Designing a minibinder against a Providencia adhesin

The site on this Providencia adhesin poses a problem of mixed chemistry. Its strands carry aromatic and aliphatic side chains, while charged and polar groups lie close by. How can a small helical binder cover the first kind without stranding the second?

Target sequence: MINEINKEFENSDINKESDEDTTKKGVFFILNSSGETINSIVVSHYSGLKGKKSTQKIDRLQNLEMADSGCEFIYKVMSGSDSDYWDIDFKTPTGKIISYRKNECNIRYWDNGVVIINVIKNFKLYIKFSESGGCHS

Starting binder: NEELRRGKEKARRVVDNWRDKAIAAMKRQFKEEGNDSEKALQREIRKIRRMAEIALRYGNEQLEIAAAQ

Modelled complex:
Amino acid sequence: MINEINKEFENSDINKESDEDTTKKGVFFILNSSGETINSIVVSHYSGLKGKKSTQKIDRLQNLEMADSGCEFIYKVMSGSDSDYWDIDFKTPTGKIISYRKNECNIRYWDNGVVIINVIKNFKLYIKFSESGGCHS
Amino acid sequence: NEELRRGKEKARRVVDNWRDKAIAAMKRQFKEEGNDSEKALQREIRKIRRMAEIALRYGNEQLEIAAAQ
């Protein structure tokens, strides 16, 4: 009777399975709708400040151009997961460098992981998710 | 405003091309996850189409601003 209860403590592996269930694959696409050409755009995603970066670099993106391909990345959802961070750097036509670093914008569990990184009017950002609202800079 | 119309047609083509690439990526993700649900896939595709329309609205706004100047 008594010793059977002590065996229940060995079910800790269940917590490891829930961590794997919260890891998702996403894809981001870079779009320029700023009205001007941008140069040397670099976009990175990472989950947590120490996370691996998934990075796409594009030498030149005219107004109303989008990257030829998406960039795949890994993110986490639920249960105190690491935040989603975005680093975005590019040059304007006048050669000014615009940088967004450690820009927190969290993907929600009901989003499907397709993301648009849109450089909009005045070289601000709109990071758009599929269901949740995303972020404006 | 013929130039504005042509610009919006180009913007539509850019966004449609993105939409198709994003849908292809979603189909790959469903295959990788072993998800056979066509109904679930079509729901995600509808979300991607809504994202495409919002992106087009931002591009068209810039074209309209330029045409008004």
């Amino acid at each position: 009777m008594i010793n059977e209860i002590n065996k229940e403590f060995e079910n800790s592996d269940i917590n490891k399975e829930s961590d794997e269930d919260t890891t998702k694959k996403g894809v981001f696409f870079i779009l320029n709708s700023s009205g001007e050409t941008i140069n040397s755009i670099v976009v990175s995603h990472y989950s947590g400040l120490k996370g691996k970066k998934s990075t796409q670099k594009i030498d030149r993106l005219q107004n109303l151009e989008m990257a030829d391909s998406g960039c795949e990345f890994i993110y986490k959802v639920m249960s105190g997961s690491d935040s989603d961070y975005w680093d975005i750097d590019f040059k304007t036509p006048t050669g000014k460098i615009i940088s967004y670093r450690k820009n927190e914008c969290n993907i929600r569990y009901w989003d499907n992981g397709v993301v648009i990184i849109n450089v909009i009017k005045n070289f601000k950002l709109y990071i758009k998710f599929s269901e949740s609202g995303g972020c404006h800079s | 405003n013929e130039e504005l119309r042509r610009g919006k047609e180009k913007a539509r083509r850019v966004v449609d091309n993105w939409r198709d690439k994003a849908i292809a990526a979603m189909k790959r993700q469903f295959k990788e996850e072993g998800n056979d649900s066509e109904k679930a896939l079509q729901r995600e595709i509808r979300k991607i189409r809504r994202m495409a329309e919002i992106a087009l609205r931002y591009g068209n706004e810039q074209l309209e601003i330029a045409a008004a100047q």

Every structure and outcome here is computed, and nothing has been measured.

1. Problem: What follows from W to A at position 18, R to N at position 28 and Y to E at position 58 of the binder? Solution: Predicted binding is reduced, with no reliable docking. Originally, W18 covers target F29, M66 and I116, Y58 meets target I120, Y126 and H136, and R28 only grazes target E72. Losing both rings may cost nonpolar contact, but no replacement is isolated.

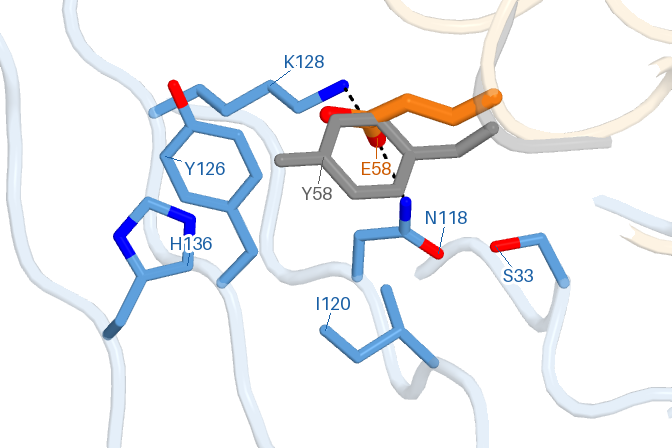
Y to E at position 58 near target I120, Y126 and H136, with the old side chain gray, the new orange and target residues blue. In every panel, a dashed line is a polar contact in that particular model; the discussion ignores those that don't recur across predictions.

2. Problem: How does V to M at position 14, in the first helix, fare? Solution: The candidate ranks lower and has no trustworthy placement. V14 rests on target L64 and E65, where a longer chain may not fit in this background.

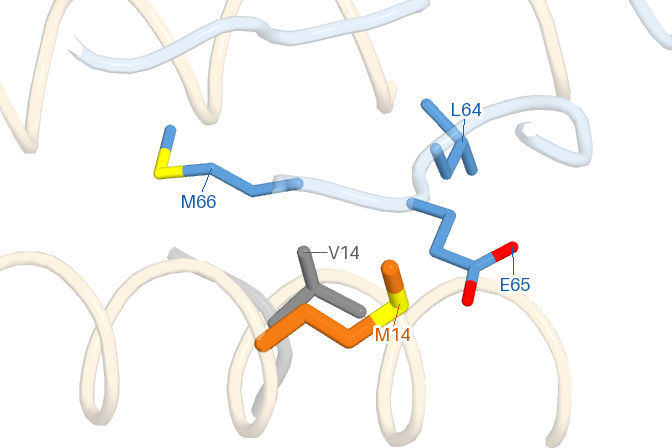
V to M at position 14, with target L64, E65 and M66.

3. Problem: What about A to M at position 11, a turn earlier? Solution: This is predicted to weaken binding, leaving the arrangement uncertain. A11 sits against target L64, so crowding is a plausible cause.

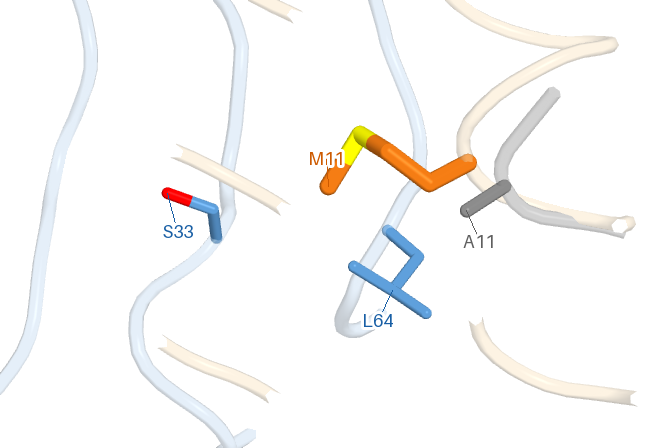
A to M at position 11, with target S33 and L64.

4. Problem: What does Y to R at position 58, in the second helix, do? Solution: The modelled interaction gets weaker, and no dependable complex emerges. Y58 lies on target I120 and Y126 and hydrogen-bonds to H136. That largely nonpolar patch probably disfavors charge.

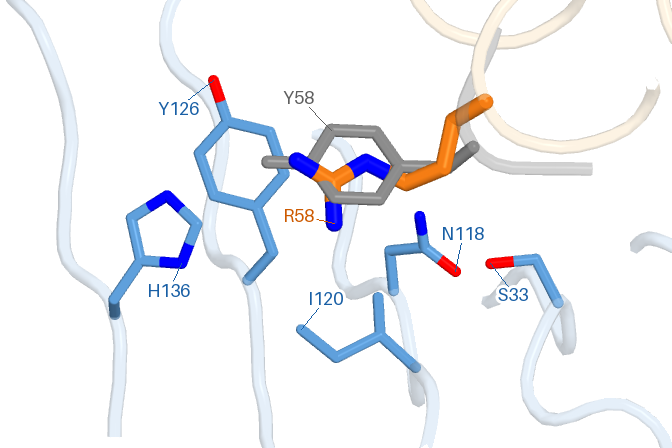
Y to R at position 58, with target I120, Y126 and H136.

5. Problem: How do E to D at position 44, R to K at position 50 and L to F at position 63 combine? Solution: The candidate ranks lower and cannot be placed with confidence. In the current lead, E44 hydrogen-bonds to target N112, R50 pairs with target E131, and L63 touches target L64. Preserving chemical class may not preserve reach or shape, though the responsible replacement is unknown.

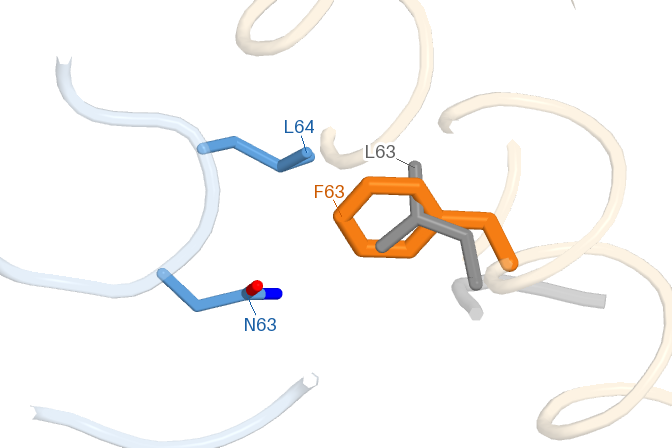
L to F at position 63, with target N63 and L64.

6. Problem: What happens with W to F at position 18, in the first helix? Solution: Predicted binding is greatly improved, making this the current lead. F18 keeps target F29, M66 and I116 and adds V114, while binder K21 gains target F29. The smaller ring may let the helix settle better onto the strands.

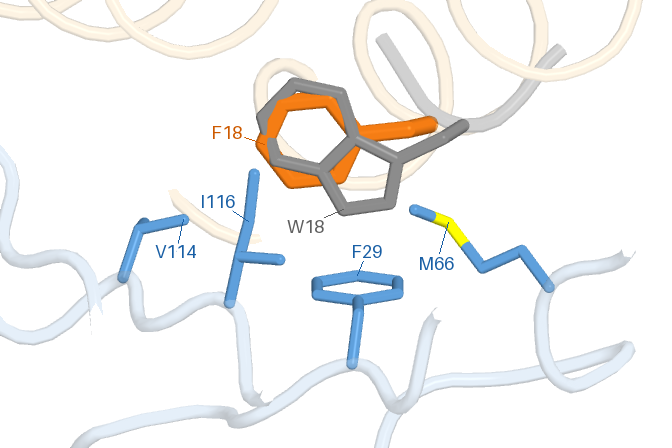
W to F at position 18, with target F29, M66, V114 and I116.

7. Problem: What is the effect of Q to W at position 29, further along that helix? Solution: The modelled interaction gets stronger, and the replacement is kept. Q29 only brushes target K25 and N112, whereas W29 lies across K25, G26 and V27, probably burying more strand surface. Binder R28 also gains a salt bridge to target E72.

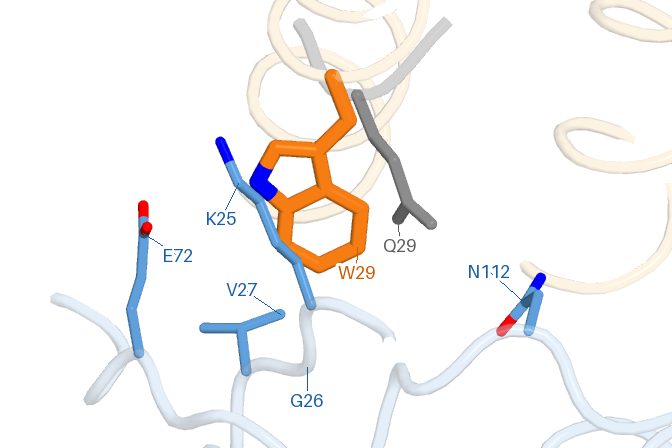
Q to W at position 29, with target K25, G26 and V27.

8. Problem: Does K to R at position 21 matter? Solution: Predicted binding is essentially unchanged, so K21 stays. Both long, positive side chains touch target F29 and D68 and hydrogen-bond to the D68 backbone.

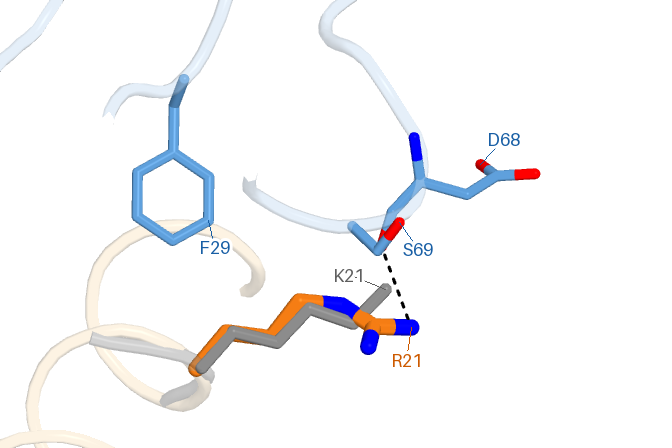
K to R at position 21, with target F29 and D68.

9. Problem: How does F to T at position 18 compare? Solution: It ranks about level, and F18 remains. T18 holds target F29 and M66 but loses V114 and I116. New contacts, including binder A55 with target I116 and a salt bridge from binder K47 to target E131, may compensate. A ring appears dispensable here.

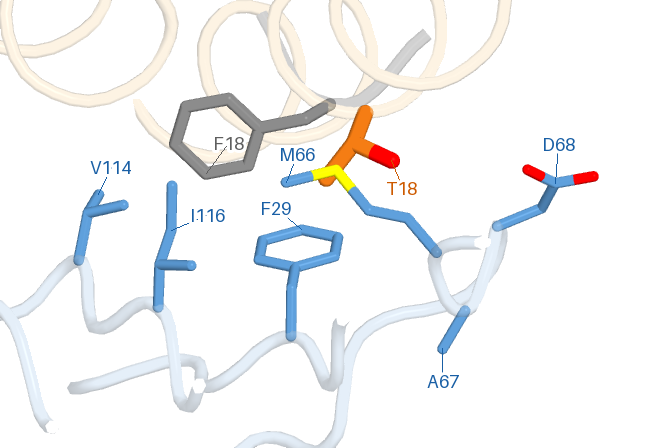
F to T at position 18, with target F29, M66, V114 and I116.

10. Problem: What comes of K to R at position 47, in the second helix? Solution: The modelled interaction is about as strong, and the current lead stands. K47 touches target E131, and R47 adds a salt bridge to it. Binder R50 already pairs with that glutamate, perhaps leaving little to gain.

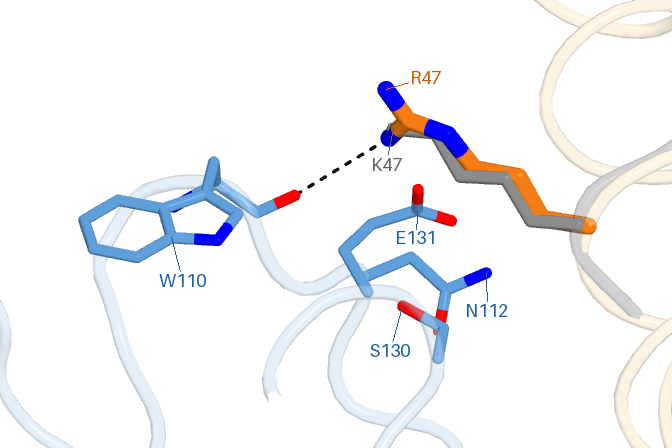
K to R at position 47, with target S130 and E131.

11. Problem: What results from V to M at position 14, I to S at position 54 and Y to L at position 58? Solution: This is expected to be a stronger binder and becomes the current lead. V14 touches target E65 and M66, while M14 also reaches L31 and L64. L58 keeps target I120, trading S33 for Y126, and position 54 skims target K128 as either residue. Broader nonpolar packing may help, but credit stays with the combination. M14 alone ranks lower in the starting binder, so context evidently matters.

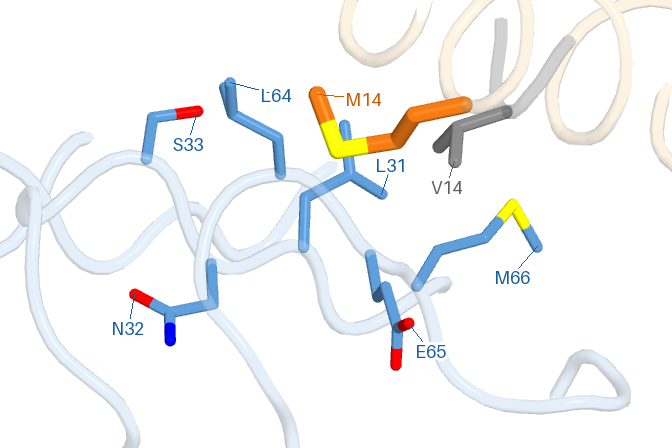
V to M at position 14, with target L31, L64, E65 and M66.

12. Problem: What about I to E at position 65, near the binder's end? Solution: Predicted binding holds steady, so I65 stays. It scarcely meets target K121, whereas binder E65 forms a salt bridge there. Binder L58 loses target I120, which may offset the gain.

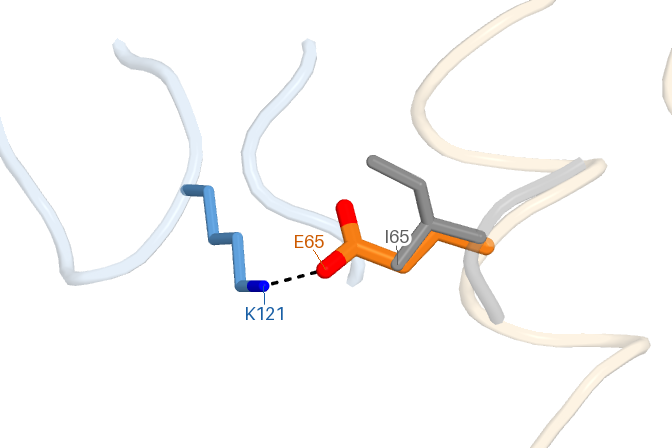
I to E at position 65, with target K121.

13. Problem: How do K to R at position 10, L to F at position 63 and I to N at position 65 fare? Solution: Predicted binding is reduced, and none is kept. K10 touches target L64, hydrogen-bonds to the target N63 backbone and pairs with target E65, but R10 holds no lasting contact. F63 retains target L64, and N65 loses a marginal touch on target K121. The lost lysine contacts are a plausible, unisolated cause.

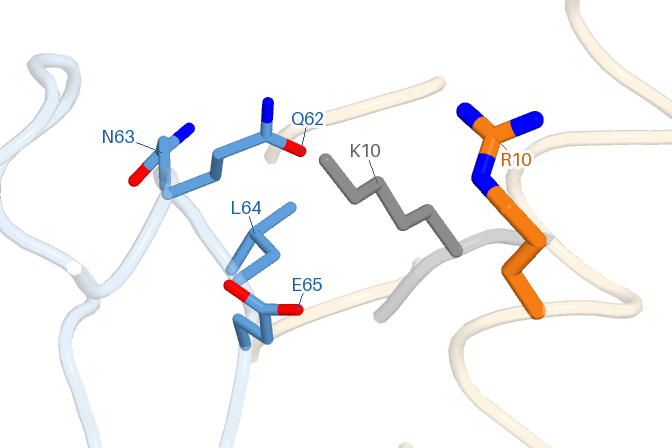
K to R at position 10, with target N63, L64 and E65.

14. Problem: In this background, what does K to R at position 47 do? Solution: The ranking hardly moves, and K47 remains. Lysine now forms the salt bridge to target E131 too, so arginine repeats the same chemistry.

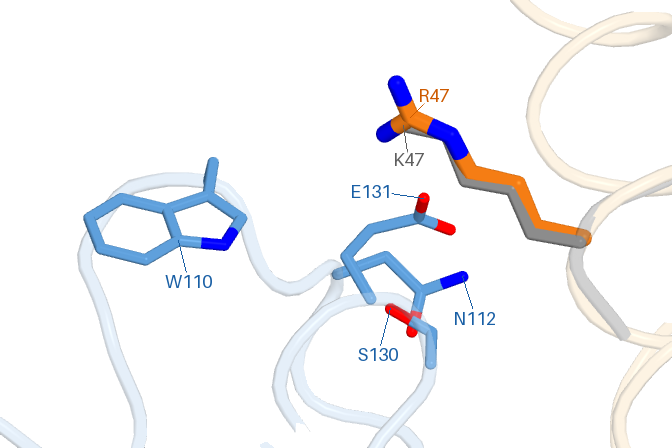
K to R at position 47, with target S130 and E131.

15. Problem: What follows from A to V at position 22, R to N at position 50 and M to F at position 51? Solution: The modelled interaction gets much weaker, with no credible docking. A22 abuts target F29, R50 pairs with target E131, and M51 nestles among target V114 to I116 and K128 to S130. Added bulk, lost charge or both could be responsible.

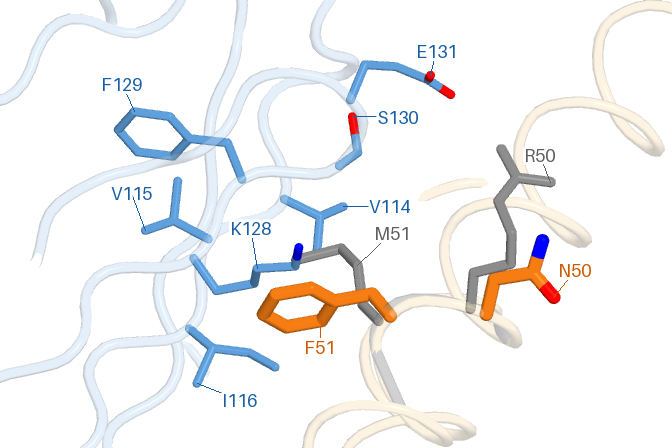
M to F at position 51 and R to N at position 50, overlaid on the earlier pose, with target V114, I116, K128 and E131.

16. Problem: What happens with W to K at position 29? Solution: Predicted binding is roughly unchanged, and W29 stays. Packing on target K25, G26 and V27 gives way to hydrogen bonds with the K25 and N112 backbones, apparently an even exchange.

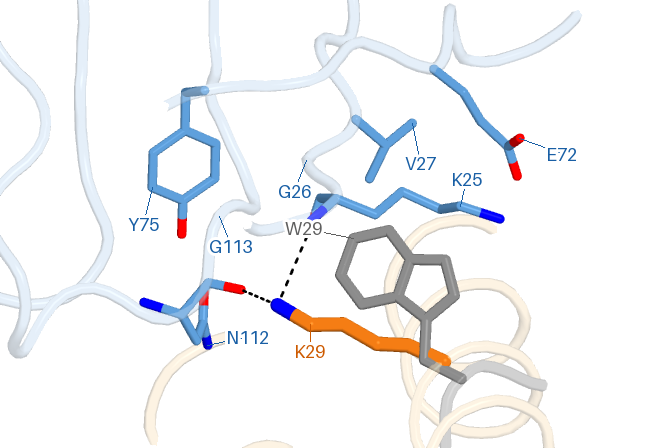
W to K at position 29, with target K25, V27 and N112.

The best design overall is candidate 11, which carries M14, F18, W29, S54 and L58 and ranks far above the start in predicted binding.

Final binder: NEELRRGKEKARRMVDNFRDKAIAAMKRWFKEEGNDSEKALQREIRKIRRMAESALRLGNEQLEIAAAQ

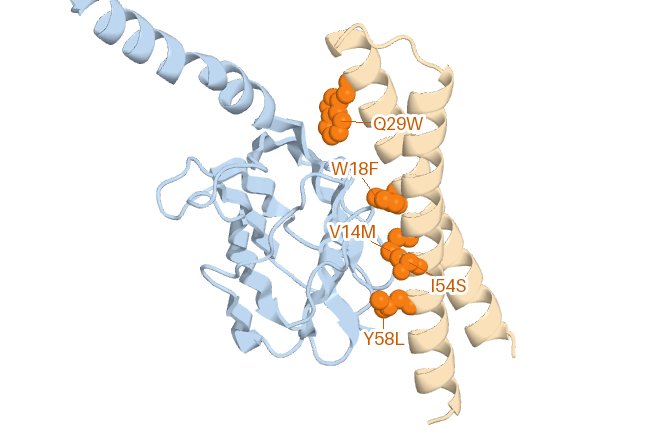
The final complex, with the target pale blue, the binder pale orange and side chains that differ from the start as orange spheres.

What does this target want? The predictions favor a mostly nonpolar center: binder M51 against the strands around target V114 and K128, F or T rather than W at position 18 over target F29, and an uncharged residue such as L58 on target I120 and Y126. M14 suits the surface around target L31 and L64, though only in the later combination. Position 29 can use either a broad ring or a lysine that reaches the target backbone.

Around that center, the favored design keeps binder K10 facing target E65, a long positive chain at position 21 by target D68, and K47 and R50 facing target E131. Added salt bridges do not by themselves raise the ranking. The predictions argue against charge at position 58 and a bulky methionine at position 11, and, less directly, against enlarging A22 and M51 or disturbing K10 and R50.